How does a binder grip a surface where an aromatic side chain and the backbone of a strand lie among acidic and basic groups? It must cover the nonpolar parts while compensating polar groups for the water they lose. This was the problem posed to a nanobody by our target, a bacterial protein annotated as a DNA methyltransferase.

The target: MPNARTLCKSMTDAERRLWSLLRDRQLGGHKFRRQHPLGSYVLDFACVGQQLAVEVDGGQHANSEHDRQRTSWLEEQGWRVLRFWNNEVLTNAEGVIRRIAEALRES

The starting nanobody: QLQLVESGGGLVQAGGSLRLSCTASGSTIKMGWFRQGPGKEREFVAVIYVDDGSTYYVDSVKGRFTISRDNAKNTLYLQMNSLKSEDTAVYYCAATAIRGTSEQTYWGKGTRVTVSS

Co-folded model of the target and the binder:
Amino acid sequence: MPNARTLCKSMTDAERRLWSLLRDRQLGGHKFRRQHPLGSYVLDFACVGQQLAVEVDGGQHANSEHDRQRTSWLEEQGWRVLRFWNNEVLTNAEGVIRRIAEALRES
Amino acid sequence: QLQLVESGGGLVQAGGSLRLSCTASGSTIKMGWFRQGPGKEREFVAVIYVDDGSTYYVDSVKGRFTISRDNAKNTLYLQMNSLKSEDTAVYYCAATAIRGTSEQTYWGKGTRVTVSS
Repeated sequence: MPNARTLCKSMTDAERRLWSLLRDRQLGGHKFRRQHPLGSYVLDFACVGQQLAVEVDGGQHANSEHDRQRTSWLEEQGWRVLRFWNNEVLTNAEGVIRRIAEALRES
Repeated sequence: QLQLVESGGGLVQAGGSLRLSCTASGSTIKMGWFRQGPGKEREFVAVIYVDDGSTYYVDSVKGRFTISRDNAKNTLYLQMNSLKSEDTAVYYCAATAIRGTSEQTYWGKGTRVTVSS
């Protein structure tokens, strides 16, 4: 019944909303992937061609040394990380998409 | 490293008011509040964007809570009116800042709000 992706992590409402706006090259023709593995991490959303990671934070893993180490490691690999709060995606999707589009243009 | 220090929590009767404050040690692009009630997951409450002052709230607090910011002091406020027992939680200040080419979200230690009946 549930596939491996479902068993590993069900998408939150915020993640589902954001994926609906990123999938199928909807944002500037860029290809995004969900739950993209990189090193020892799994990125919520990744545009591999632009090395842009987009993370949706529900607050459950309150900022910590782990989040800083993760971001630092990703930057060492040439990646940039944007972070949005889960309800921010639900209440201001337009702003979230605008910020992501801006980041894609900066690459 | 951005530091966030909350204050203003306490015990208040239902129907009462409290004002929370959070001071940031550096520049941010947005600031906001989350809360974690007993036995619950941390949930978004409100956010204010630094550049244009726009604000957004979770539905359960609209009309009762007001988020605001003093740009000169780098201080975020949450005015909480008409408090209910379900507002009982640890309230966490959150802020996102640009660090290098990436954004990072920072969290305060939290301030406890207890709403008694």

Every structure and binding effect described here came from computation, not measurement. Numbering runs sequentially along each chain, without an antibody scheme. Each round made substitutions in the reference, the best nanobody so far.

## Round 1: Positions 49 and 94

We began with tyrosine 49 to tryptophan and alanine 94 to tyrosine. Tyr49 had hydrogen-bonded to target Glu88 and Asn92, while Ala94 rested against target Trp85. By the model, the variant was far less likely to bind. No reliable pose emerged, possibly because the larger rings crowded the interface.

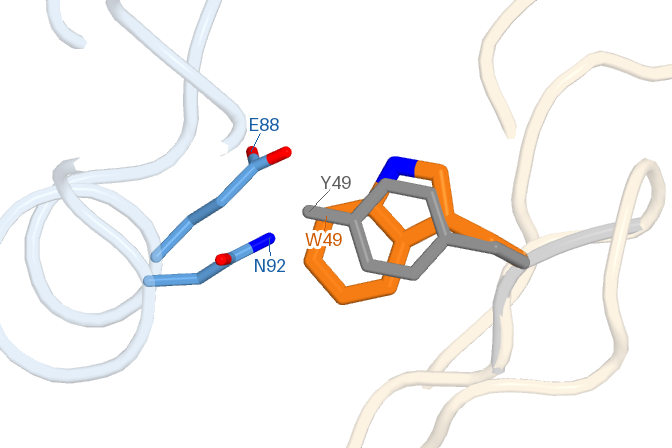
Tyrosine 49 (gray) to tryptophan (orange), overlaid on the reference pose beside target Glu88 and Asn92 (blue). In every panel, a dashed line is a polar contact in that particular model; the text follows the consensus of the predictions, so the two can differ.

## Round 2: Positions 49 and 99

Next came tyrosine 49 to lysine and arginine 99 to aspartate. The binder's Arg99 had only grazed target Glu75. The pair was predicted to be harmless but no improvement, so the reference stayed. Lys49 lost the tyrosine's hydrogen bonds; new ones from binder Thr101 and Trp107 to target Glu75 and Ser64 may have compensated.

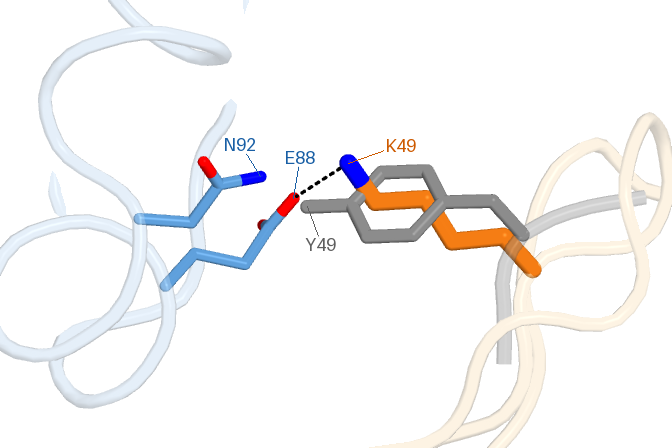
Tyrosine 49 to lysine, beside target Glu88 and Asn92.

## Round 3: Positions 99 and 102

Arginine 99 to lysine accompanied serine 102 to phenylalanine, both in the third binding loop. Ser102 had hydrogen-bonded to target Glu75 and the Val81 backbone. Predicted affinity was much lower. The binder could not be placed reliably, perhaps because phenylalanine lacks the bonding hydroxyl.

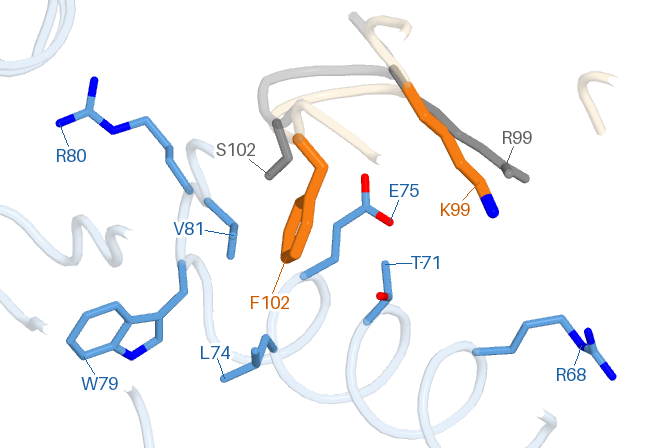
Serine 102 to phenylalanine and arginine 99 to lysine, near target Glu75 and Val81.

## Round 4: Positions 56 and 94

Tyrosine 56 to leucine and alanine 94 to tryptophan altered the neighbors of target Asn92 and Trp85, respectively. Together they were predicted to be very harmful. No convincing complex formed, and crowding against Trp85 was again plausible.

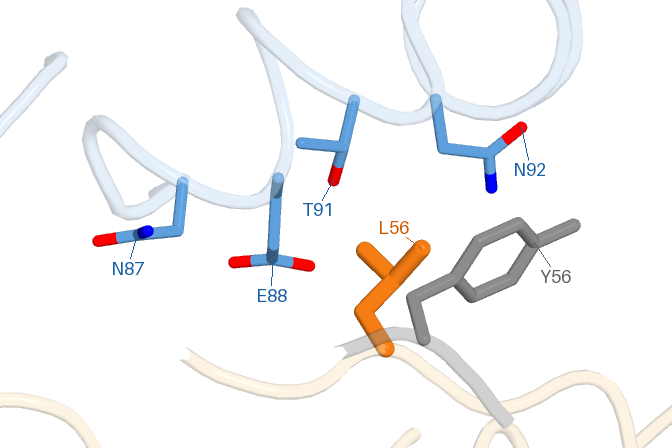
Tyrosine 56 to leucine, near target Thr91 and Asn92.

## Round 5: Positions 30, 104 and 105

This round combined lysine 30 to tyrosine, glutamine 104 to glutamate and threonine 105 to asparagine. Lys30 had formed a salt bridge with target Glu88 and, like Thr105, touched target Trp85; Gln104 made little contact. The modelled interaction got far weaker. Without a dependable pose, the cause remained unclear.

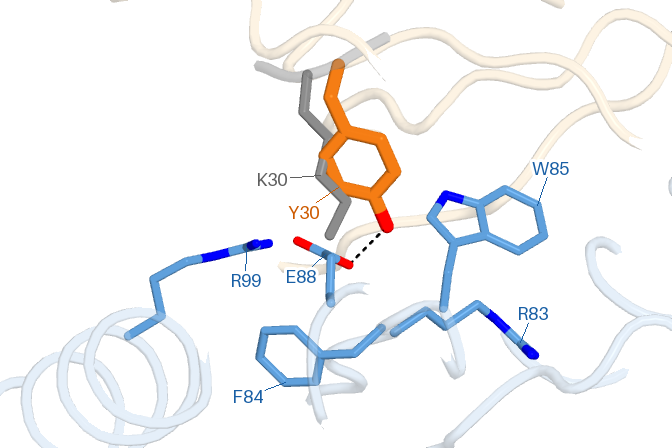
Lysine 30 to tyrosine, near target Trp85 and Glu88.

## Round 6: Positions 49 and 101

Tyrosine 49 to histidine came with threonine 101 to arginine. The tyrosine had engaged target Glu88 and Asn92, the threonine target Arg80. Predicted affinity was much higher, and this became the reference.

His49 kept the bond to Glu88. Arg101 still lay against Arg80, its backbone now bonding to target Glu75, and binder Phe34 reached target Gly58. Better seating of the loop may have helped, though neither substitution was tested alone.

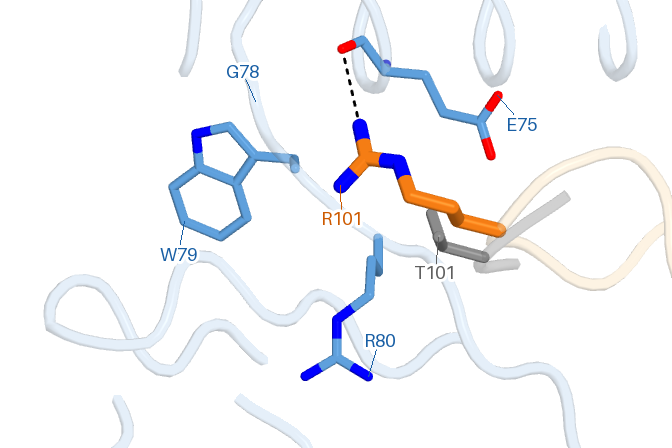
Threonine 101 to arginine, beside target Glu75 and Arg80.

## Round 7: Positions 94 and 102

Alanine 94 to aspartate and serine 102 to lysine changed residues touching target Trp85, and Glu75 and Val81, respectively. They were predicted to destabilize the complex severely. No trustworthy pose remained, possibly reflecting the cost of burying charges in snug places.

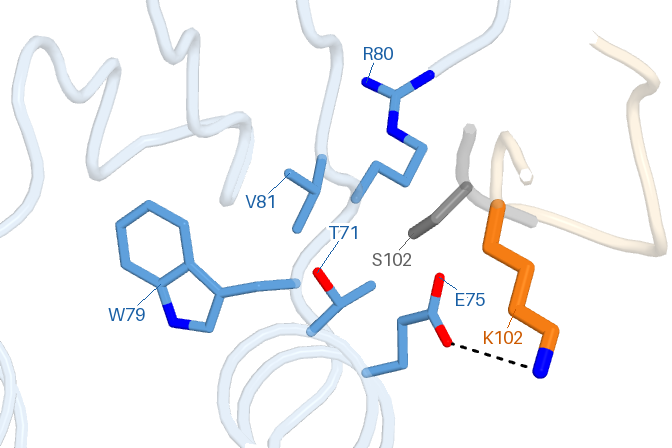
Serine 102 to lysine, near target Glu75 and Val81.

## Round 8: Positions 94 and 101

Alanine 94 to glutamate and arginine 101 to tryptophan replaced the partners of target Trp85 and Arg80. Binding became much less likely, by the model. The placement was uncertain, as with every replacement of Ala94, suggesting little room there.

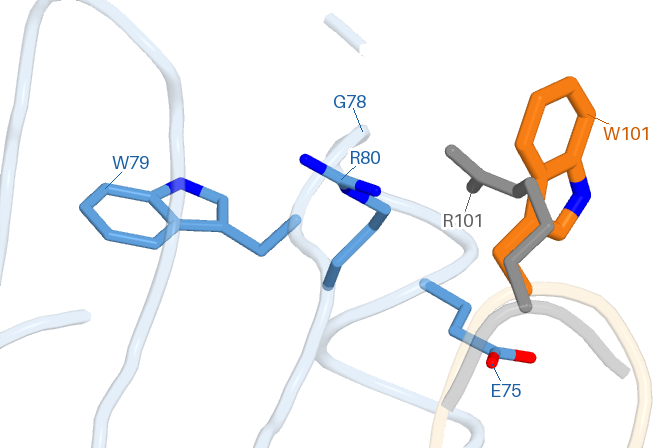
Arginine 101 to tryptophan, near target Glu75 and Arg80.

## Round 9: Positions 101 and 106

Arginine 101 to serine, beside target Arg80, was paired with tyrosine 106 to phenylalanine, where the ring had skimmed target Ser64 and Arg68. The modelled interaction got weaker. Ser101 kept the local contacts and added a bond to target Glu75, but binder Gln104 lost its bond to target Thr71, a possible cause.

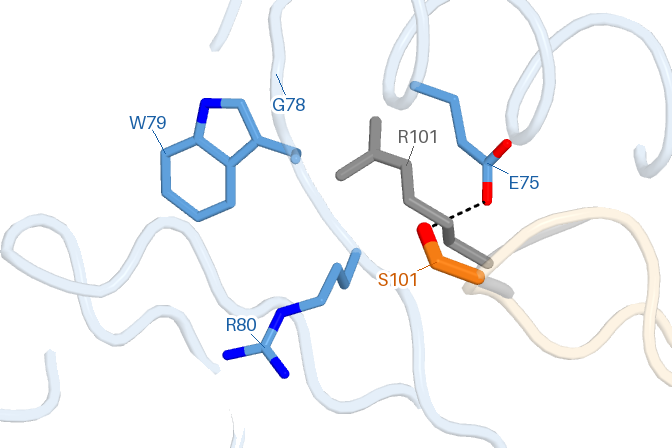
Arginine 101 to serine, beside target Glu75 and Arg80.

## Round 10: Positions 102, 103 and 105

Serine 102 to threonine, glutamate 103 to arginine and threonine 105 to valine arrived together. Ser102 and Glu103 had bonded along the target's Val81–Arg83 strand, Glu103 also pairing with target Arg99, while Thr105 bonded to target Asp57. Predicted affinity was far lower.

The binder adopted a different pose, with Arg103 bridging to target Asp67 but close to positive Arg83. Losing the strand pairing probably outweighed the new salt bridge.

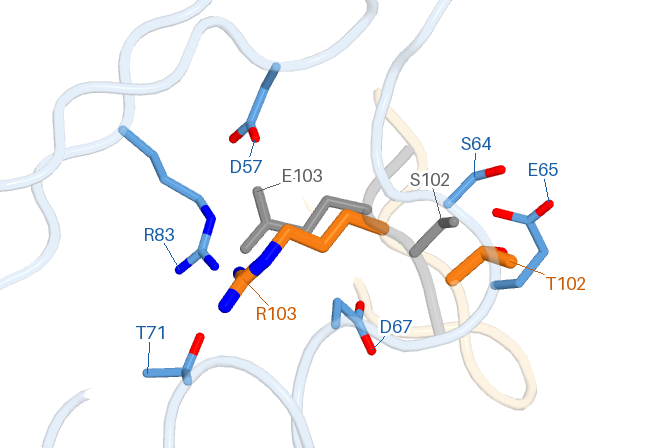
Glutamate 103 to arginine and serine 102 to threonine, near target Asp67 and Arg83, with the old binder overlaid on the new pose.

## Round 11: Positions 101 and 103

Arginine 101 to threonine and glutamate 103 to leucine changed residues bonded to target Glu75 and to the target strand and Arg99, respectively. The combination was predicted to be strongly harmful. Leu103 preserved backbone pairing, but glutamate's side-chain bonds vanished, as did hydrogen bonds from binder positions 49, 56 and 101. Those losses plausibly added up.

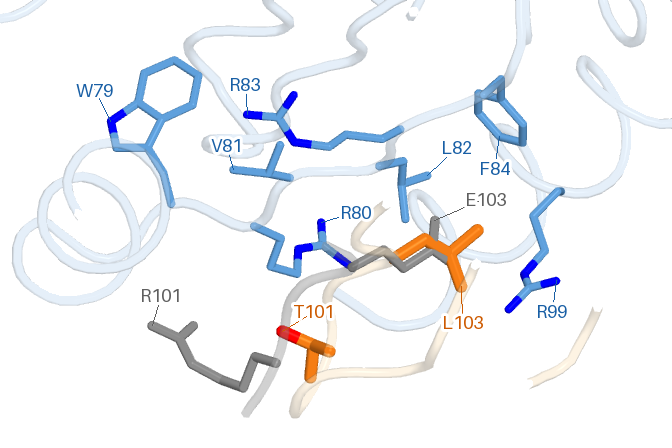
Glutamate 103 to leucine and arginine 101 to threonine, near target Arg80, Leu82 and Arg99.

## Round 12: Positions 30 and 99

Lysine 30 to glutamate reversed the charge facing target Glu88, while arginine 99 to tyrosine replaced a residue brushing target Glu75. Predicted affinity was lower. Tyr99 bonded to target Ser72, and Glu30 bridged to target Arg99. However, Glu30 also sat near Glu88, which lost its bond to binder His49, so repulsion may have offset the gains.

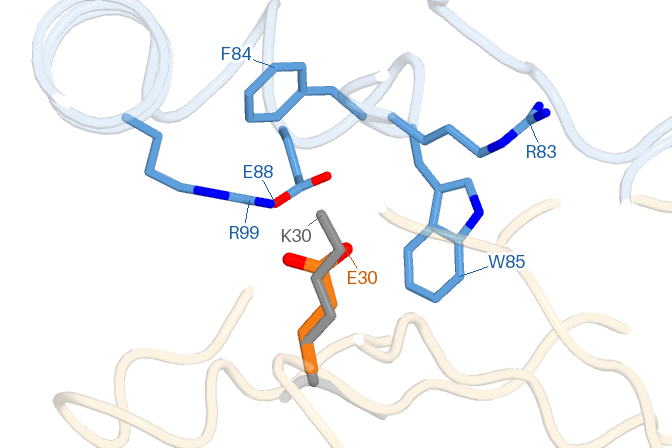
Lysine 30 to glutamate, near target Trp85, Glu88 and Arg99.

## Round 13: Positions 101 and 104

Arginine 101 to lysine, against target Arg80, accompanied glutamine 104 to serine. Gln104 had touched Asp67, Arg68 and Thr71 on a target helix. The modelled interaction became much weaker. Lys101 retained arginine's contacts, whereas Ser104 scarcely reached the target, suggesting that length at 104 mattered.

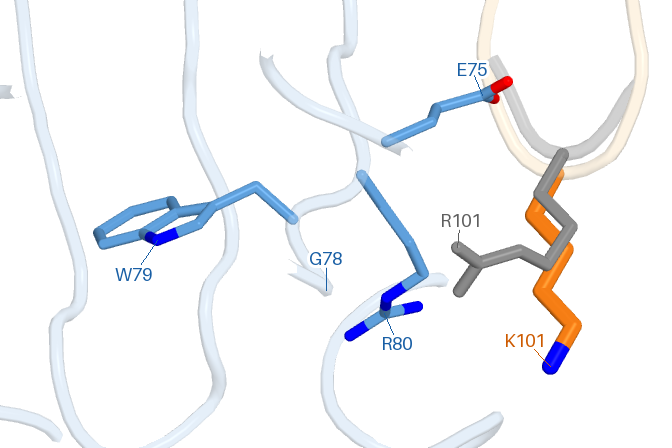
Arginine 101 to lysine, beside target Glu75 and Arg80.

## Round 14: Positions 49 and 56

Histidine 49 to tyrosine and tyrosine 56 to asparagine changed the hydrogen-bond partners of target Glu88 and Asn92. The pair was predicted to be helpful, giving a new reference that retained Arg101.

Tyr49 both bonded to and leaned on Glu88, Asn56 bonded to target Thr91, and binder Thr105 settled against target Asp57. The shorter amide may have suited this polar patch.

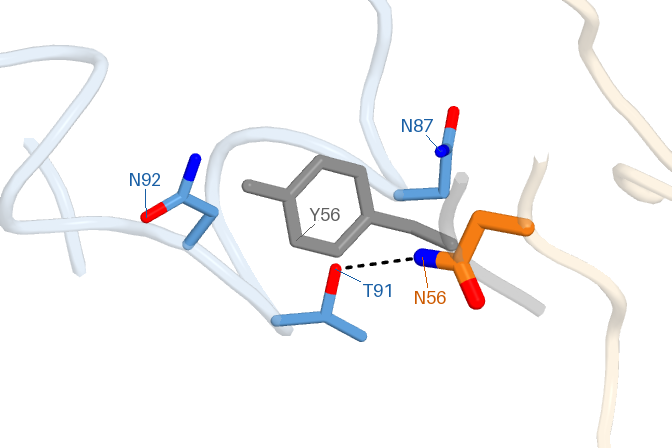
Tyrosine 56 to asparagine, near target Thr91 and Asn92.

## Round 15: Positions 31, 99 and 102

Methionine 31 to leucine joined arginine 99 to lysine and serine 102 to phenylalanine. Met31 had grazed target Trp85, binder Arg99 now bonded to target Arg68 and Ser72, and Ser102 held target Glu75 and Val81. The set was predicted to destabilize the complex greatly.

Leu31 remained marginal, Lys99 found no steady partner, and Phe102 made contact without hydrogen bonds. Added bulk apparently could not replace polar anchoring.

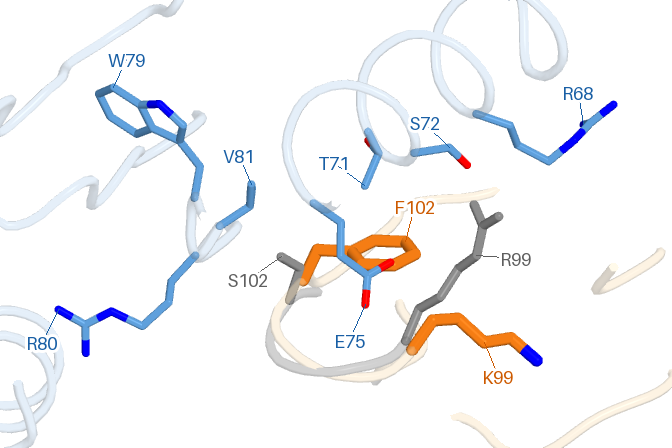
Serine 102 to phenylalanine and arginine 99 to lysine, near target Ser72, Glu75 and Val81.

## Round 16: Positions 30, 103 and 105

Here the substitutions were lysine 30 to threonine, glutamate 103 to glutamine and threonine 105 to phenylalanine. Lys30 and Glu103 had formed salt bridges with target Glu88 and Arg99, and Thr105 had bonded to target Asp57. The modelled interaction got stronger, and all three were kept.

Thr30 made little contact. Gln103 preserved the strand pairing and hydrogen-bonded to target Arg99, while Phe105 nestled against target Asp57, Arg83, Phe84 and Trp85. Broader packing may have more than repaid the lost salt bridges.

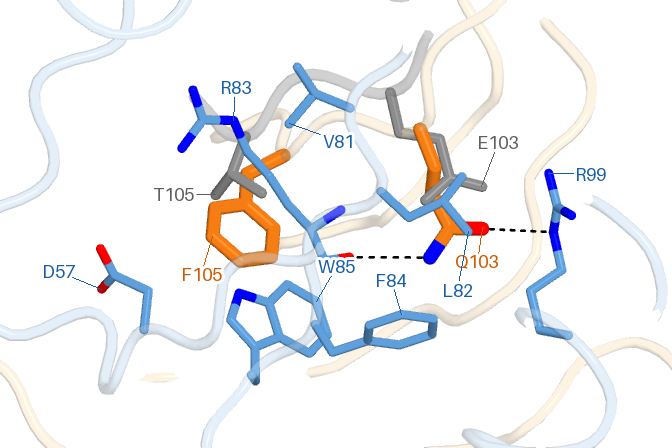
Glutamate 103 to glutamine and threonine 105 to phenylalanine, near target Arg83, Trp85 and Arg99.

## What the predictions favored

Round 16 gave the best design overall, with predicted affinity far higher than at the start.

Its sequence: QLQLVESGGGLVQAGGSLRLSCTASGSTITMGWFRQGPGKEREFVAVIYVDDGSTNYVDSVKGRFTISRDNAKNTLYLQMNSLKSEDTAVYYCAATAIRGRSQQFYWGKGTRVTVSS

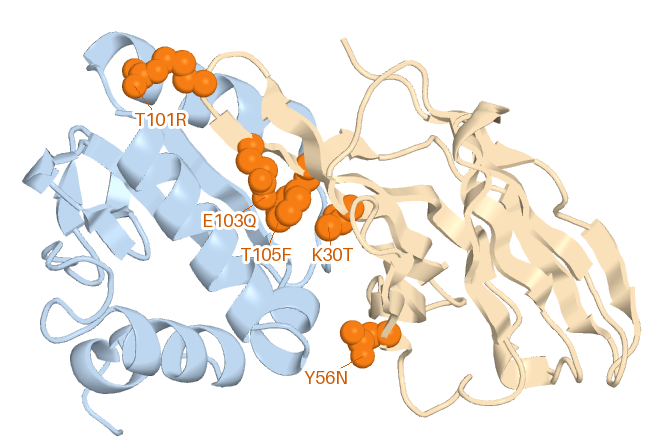
The final complex, with the target pale blue, the binder pale orange and side chains differing from the start as orange spheres.

Because substitutions always came in groups, these preferences are inferences. The predictions favored a binder loop paired with the target's Val81–Arg83 strand, carrying a small hydroxyl, serine, at 102 and a hydrogen-bonding glutamine or glutamate at 103. On either side, they preferred arginine at 101 against target Arg80, despite the like charges, and glutamine at 104 reaching the helix.

Around target Trp85, they favored a tiny alanine at binder position 94, with phenylalanines at 34 and 105. Binder Tyr49 and Asn56 suited the polar patch of target Glu88, Thr91 and Asn92.

They argued against bulk or charge at binder positions 94 and 102, leucine or arginine at 103, and an acid at 30. Both starting salt bridges were dispensable in the best model, which held this charged surface through hydrogen bonds and close packing.